Editing an antibody Fv against a bacterial KaiB domain-containing protein

Target, a bacterial KaiB domain-containing protein: MSKKPRDKTATYDRALAKADAQVYVLRLCISGMTPRSRAALVNLKKICETYLKGQYQLEVIDLYQQPGLAAKHQILATPTLLKTVPPPLRRLIGDLSDTTGSLRRLGVSVETKAT

Starting antibody Fv: VH: EVQLVQSGPELKKPGASVKVSCKASGYNLMYNRTNWVRQAPGQGLEWMGWILAIFDETTYADDFKGRFVFSLDTSVSTAYLQISSLKAEDTAVYYCERFIYISNWGQGTLVTVSS VL: DIQVTQSPSSLSASVGDRVTITCITSTDVNTALNWYQQKPGKVPKLLISGASTLEPGVPSRFSGSGSGTDFTLTISSLQPEDVATYYCLQLTNRLLTFGQGTKVEIK

Binder residues are marked HC (heavy chain) or LC (light chain), and unmarked residues belong to the target. Numbering runs sequentially along each chain and follows no antibody scheme.

The site centred on the target strand from Y56 to D62, with helix residues L41, K45 and E49 alongside. In the starting design, HC Y31 lay against I30, M33 and V60, while CDR-H2 covered L41, K45 and L58. CDR-H3 reached E59, I61 and Q66, and CDR-L3 met V23 and Q57.

Each variant was made from the best design so far, called the parent, and compared with it. All structures and outcomes here reflect a prediction model's reading of the interface rather than an experiment.

1. HC I54L reshaped a CDR-H2 side chain that rested on L41. The edit was predicted to be neutral, and the parent was kept. Leucine touched L41 too, suggesting that either branching pattern could serve in this background.

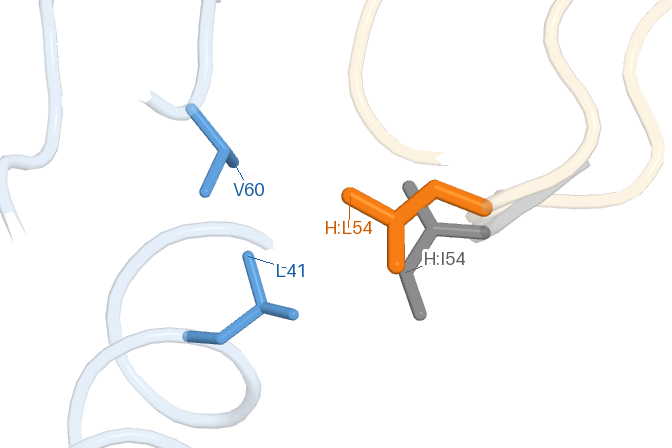
HC I54L beside target L41 and V60, with the old side chain gray, the new one orange and target residues blue. Each close-up shows one of several predicted models, with close polar atoms joined by dashes; the text follows the consensus of the predictions, so the two can differ.

2. LC N93Q lengthened a CDR-L3 residue whose backbone hydrogen-bonded to Q57. The prediction was again neutral, and the edit was set aside. Glutamine kept that bond and added one to the backbone of D20, a gain perhaps offset by the cost of ordering a flexible side chain.

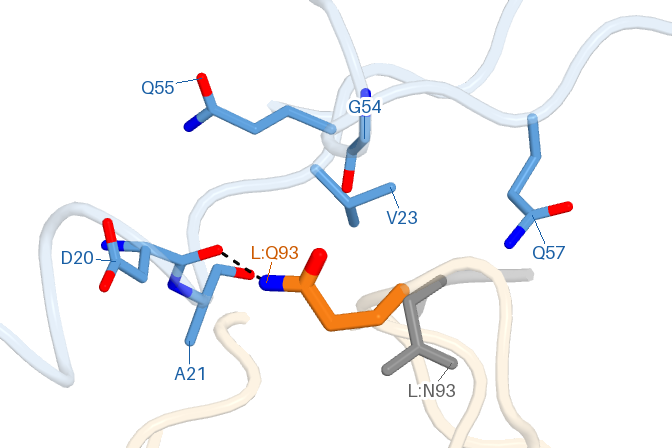
LC N93Q with target D20, A21, V23, G54, Q55 and Q57.

3. LC N93P put proline in place of the same asparagine, with its backbone bond to Q57. This variant was expected to be a stronger binder and became the parent. The bond disappeared, but the ring nestled against V23, G54, Q55 and Y56. Elsewhere, HC Y31 gained a backbone-to-backbone hydrogen bond with V60, and LC A32 replaced LC T92 against V23. Broader packing and a stiffer loop probably outweighed the lost bond.

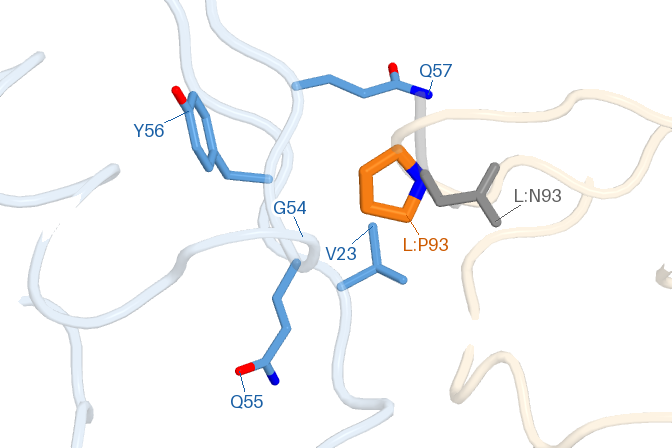
LC N93P with target V23 and G54 through Q57.

4. HC E57K reversed the charge of a CDR-H2 glutamate that formed a salt bridge with K45 but also lay near the acidic E49. It was predicted to be strongly deleterious and was dropped. No reliable pose emerged, so the lysine's contacts could not be read. Attraction to K45 may have mattered more than repulsion from E49.

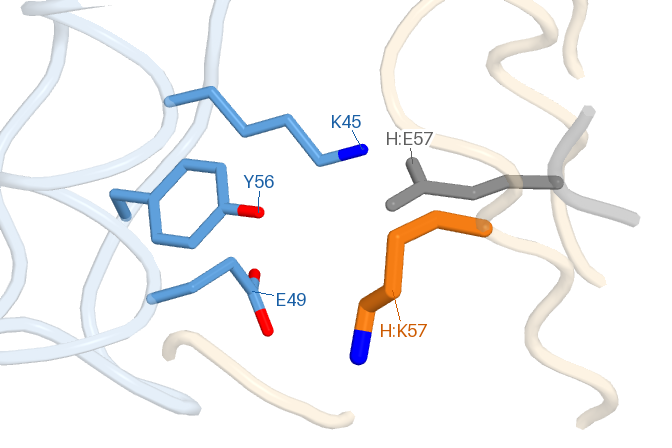
HC E57K with target K45, E49 and Y56.

5. LC T92N replaced a CDR-L3 threonine whose backbone hydrogen-bonded to Q57. A weaker binder was expected, so the parent stood. Asparagine only grazed V23 and Q57, and new packing elsewhere, on I61, Q66 and K72, did not compensate. The branched threonine may have helped hold its backbone in position for the bond.

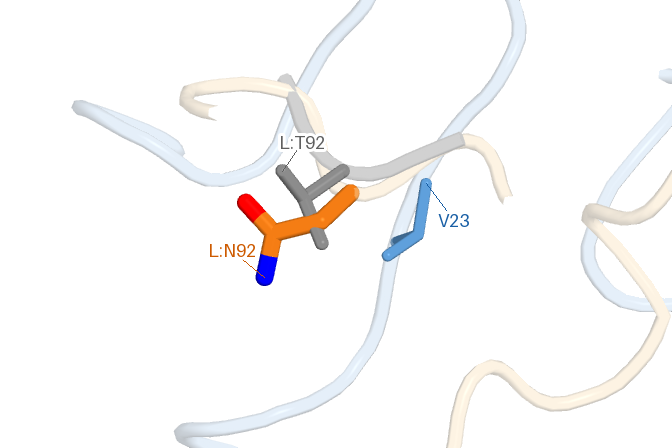
LC T92N beside target V23.

6. LC L91N placed an amide where a CDR-L3 leucine had only brushed V23 and Q57. The edit was predicted to be strongly beneficial and was carried forward. Asparagine hydrogen-bonded to Q57, although LC A32 lost its packing on V23. A polar partner of similar size apparently suited the target glutamine better than an underused hydrophobic group.

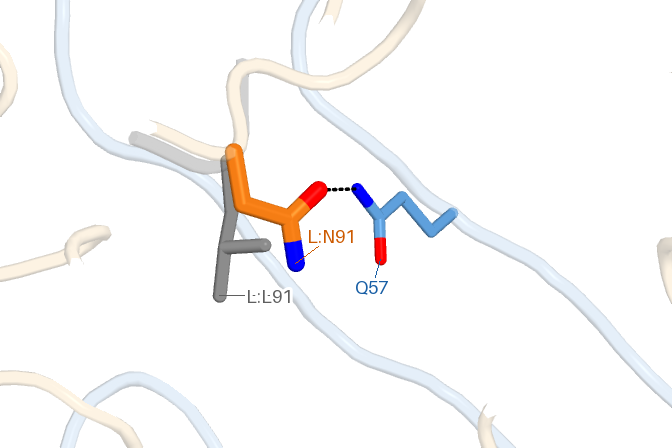
LC L91N beside target Q57.

7. HC R98M removed the charge from a CDR-H3 residue that hydrogen-bonded to Q66. The variant was expected to be a much weaker binder and was discarded. Methionine found no lasting contact, and LC T92 lost its bond to Q57, though HC Y101 now reached K72. The likely problem was that methionine keeps much of arginine's length but none of its side-chain hydrogen-bond donors.

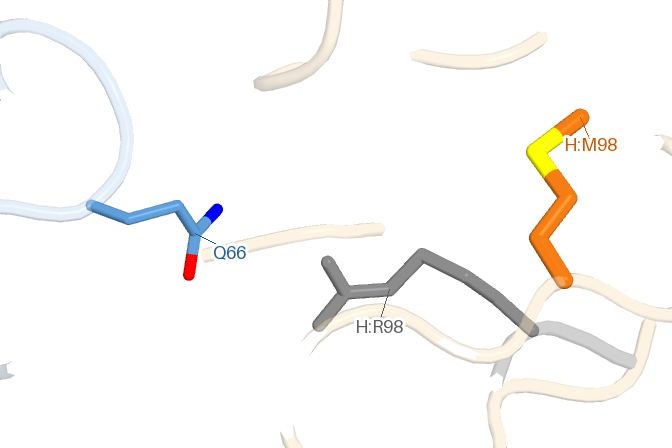
HC R98M beside target Q66.

8. HC Y27W enlarged a CDR-H1 aromatic residue that made only glancing contact with Q65 and Q66. Predicted to be strongly deleterious, it was not kept. Tryptophan engaged them no more closely, while the hydrogen bonds from HC R98 to Q66 and from LC N91 and LC T92 to Q57 vanished. The larger ring may have disturbed how the whole Fv sat.

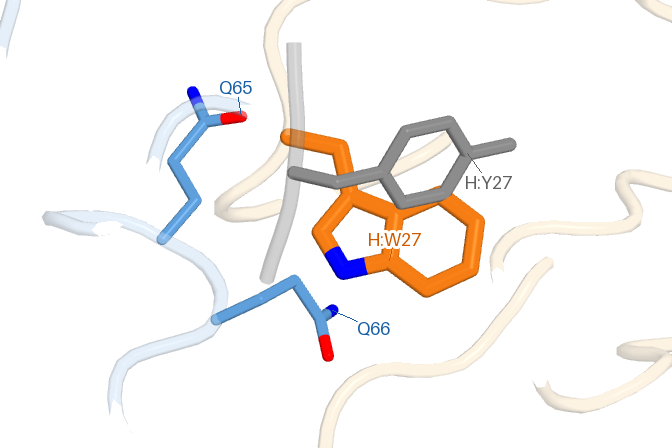
HC Y27W with target Q65 and Q66.

9. HC Y27H gave the same tyrosine position, at the fringe of Q65 and Q66, a smaller ring. This variant was expected to be a weaker binder, and tyrosine stayed. Histidine remained marginal to the interface, and HC R98 again lost its bond to Q66 despite added packing elsewhere. Both replacements suggested that tyrosine supported nearby contacts indirectly.

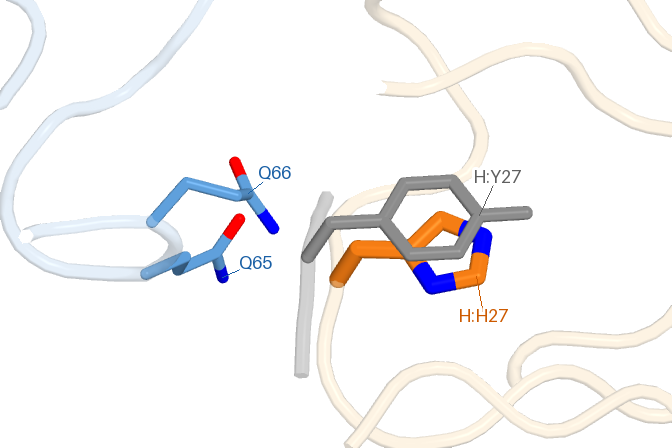
HC Y27H with target Q65 and Q66.

10. HC G26P replaced the neighbouring glycine, which lightly touched Q65 and Q66. The edit was predicted to be strongly deleterious and was left behind. Proline made no consistent contact, and although HC Y27 settled against Q65, the bond from HC R98 to Q66 was lost. Glycine allows backbone angles that proline cannot adopt, which this loop may have needed.

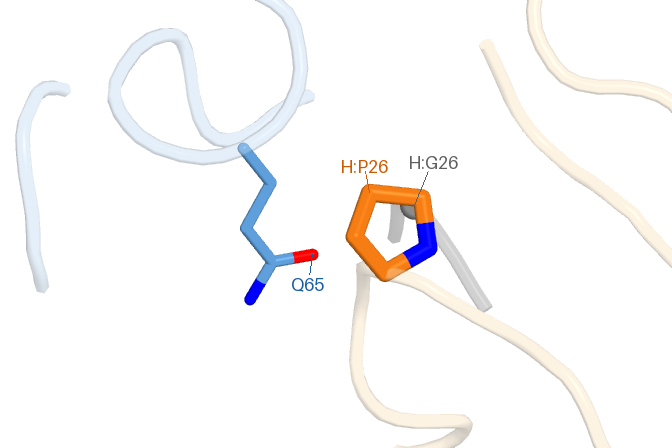
HC G26P beside target Q65.

11. HC I54L was tried again, with the isoleucine still on L41 but the parent now carrying LC L91N/N93P. This time a much weaker binder was expected, and isoleucine was retained. Leucine still met L41, and the light chain even gained contacts with K18 and Q57. The contacts did not explain the drop or its contrast with the earlier neutral result.

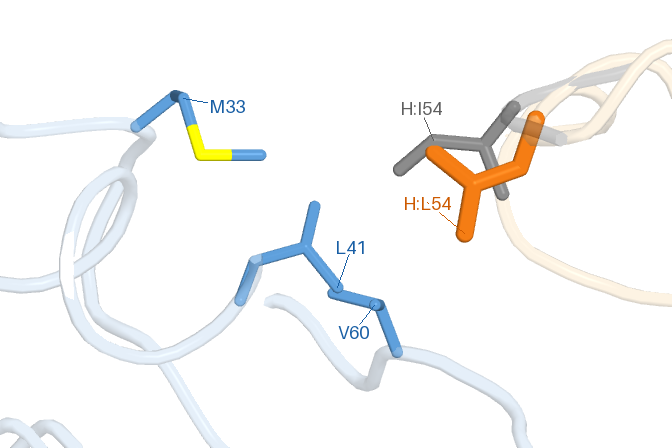
HC I54L with target M33, L41 and V60.

12. LC P93A removed the ring that lay against V23, G54, Q55 and Y56. It was predicted to be strongly deleterious, leaving the parent unchanged. Alanine merely skimmed V23 and G54, suggesting that a methyl group could supply neither the surface nor the rigidity of proline.

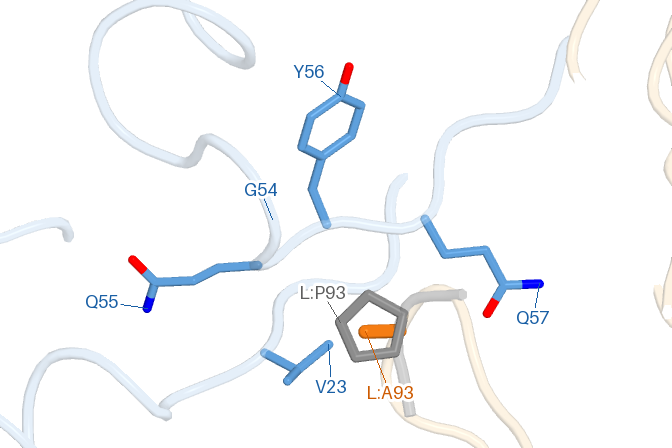
LC P93A with target V23 and G54 through Q57.

13. HC M30A shortened a CDR-H1 methionine that had no stable contact with the target. The variant was expected to be a stronger binder and became the new parent. Alanine made no stable contact either, so the contacts offered no explanation. Removing a long, unused side chain may have helped the loop settle.

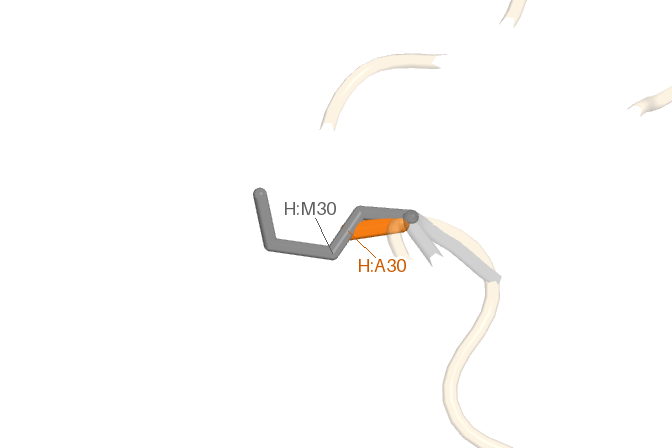
HC M30A, with no target residue near enough to be drawn.

14. HC L52F put an aromatic ring at a CDR-H2 position that scarcely reached L58. The edit was predicted to be deleterious and was not adopted. Phenylalanine did pack against L58, but HC N32 lost its bond to the V60 backbone, and HC R33 lost its packing on Q57 and its backbone bond to E59. The extra bulk probably eased CDR-H1 away from the strand.

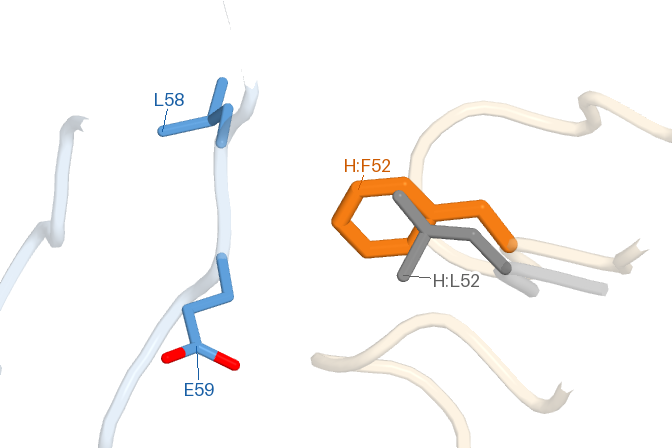
HC L52F with target L58 and E59.

15. HC F55M exchanged the CDR-H2 ring lying across L41, K45 and L58 for a flexible chain. The result was expected to be a much weaker binder, so phenylalanine remained. Methionine touched K45 and Y56, HC I54 moved from L41 to K45 and V60, and the salt bridge from HC E57 to K45 broke. The flat ring seemed to anchor this loop against the helix.

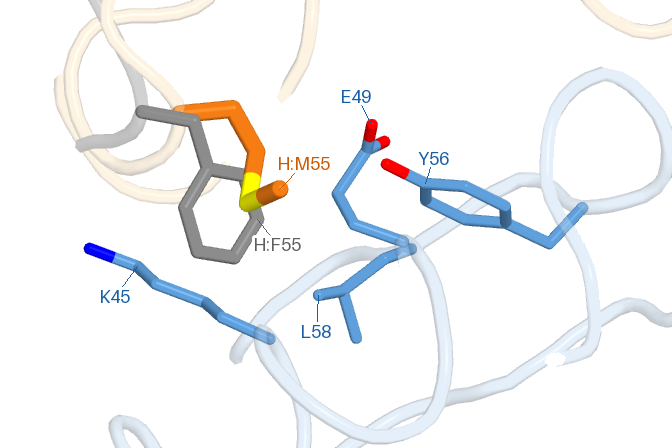
HC F55M with target K45, E49, Y56 and L58, the old binder overlaid on the new pose.

16. HC E57K was repeated in the current parent, where the glutamate still paired with K45 close to E49. Once more it was predicted to be strongly deleterious and was dropped. Lysine held no steady contact and the pose shifted, costing CDR-H1 its packing on I30 and backbone bonds to V60 and Q65. Losing the salt bridge and placing a positive charge near K45 plausibly drove the move.

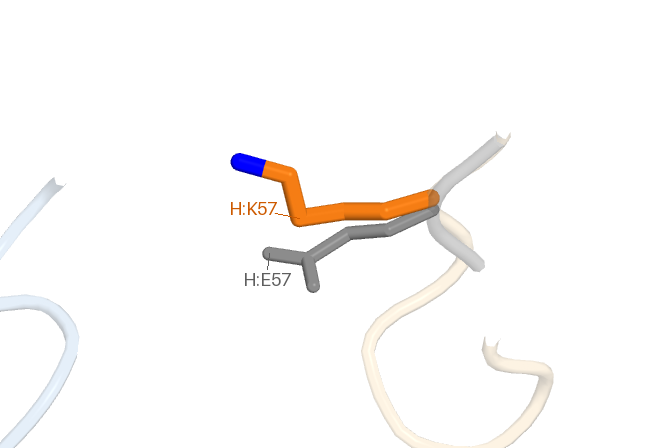
HC E57K, with the old binder overlaid on the new pose and no target residue near enough to be drawn.

17. LC P93N restored the original asparagine where proline contacted V23, G54, Q55 and Y56. A much weaker binder was expected, and proline was kept. Asparagine made only faint contact with V23, G54 and Q57, and LC T92 lost its backbone bond to Q57. Proline thus appeared to position its neighbour as well as provide packing.

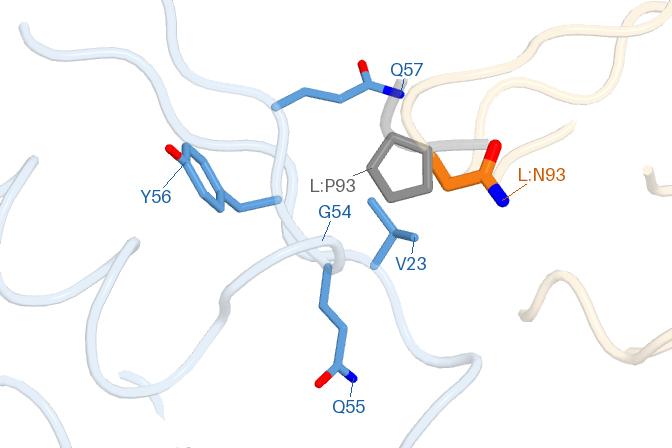
LC P93N with target V23 and G54 through Q57.

The best design overall was variant 13, combining HC M30A with LC L91N/N93P. It had a confidently modelled interface and was expected to be a much stronger binder than the starting Fv.

Final sequence: VH: EVQLVQSGPELKKPGASVKVSCKASGYNLAYNRTNWVRQAPGQGLEWMGWILAIFDETTYADDFKGRFVFSLDTSVSTAYLQISSLKAEDTAVYYCERFIYISNWGQGTLVTVSS VL: DIQVTQSPSSLSASVGDRVTITCITSTDVNTALNWYQQKPGKVPKLLISGASTLEPGVPSRFSGSGSGTDFTLTISSLQPEDVATYYCLQNTPRLLTFGQGTKVEIK

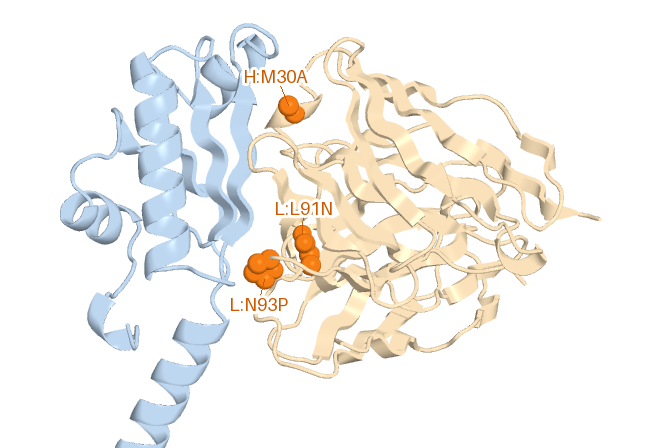
The whole final complex, with the target pale blue, the binder pale orange and the side chains changed by HC M30A and LC L91N/N93P as orange spheres.

Against this target, the predictions favored hydrogen bonds along the central strand with close packing on either side. HC Y31, HC N32 and HC R33 supplied the bonds to E59 and V60, with the tyrosine also covering I30 and M33, and HC I100 packed on R27, E59 and I61. In CDR-L3, the preference was for a small amide at LC 91 and threonine at LC 92, both bonding to Q57, followed by proline at LC 93 against V23 and G54 through Y56. The helix side favored isoleucine at HC 54, an aromatic ring at HC 55 and an acid at HC 57 facing K45, while Q66 was best served by a hydrogen-bonding arginine at HC 98.

The predictions also preferred a small residue at HC 30. They disfavored a positive charge at HC 57, extra bulk at HC 52 and the tested replacements of HC G26 and HC Y27, even though those residues hardly met the target. Added packing was generally a poor trade when other residues lost their hydrogen bonds to the strand or to Q66.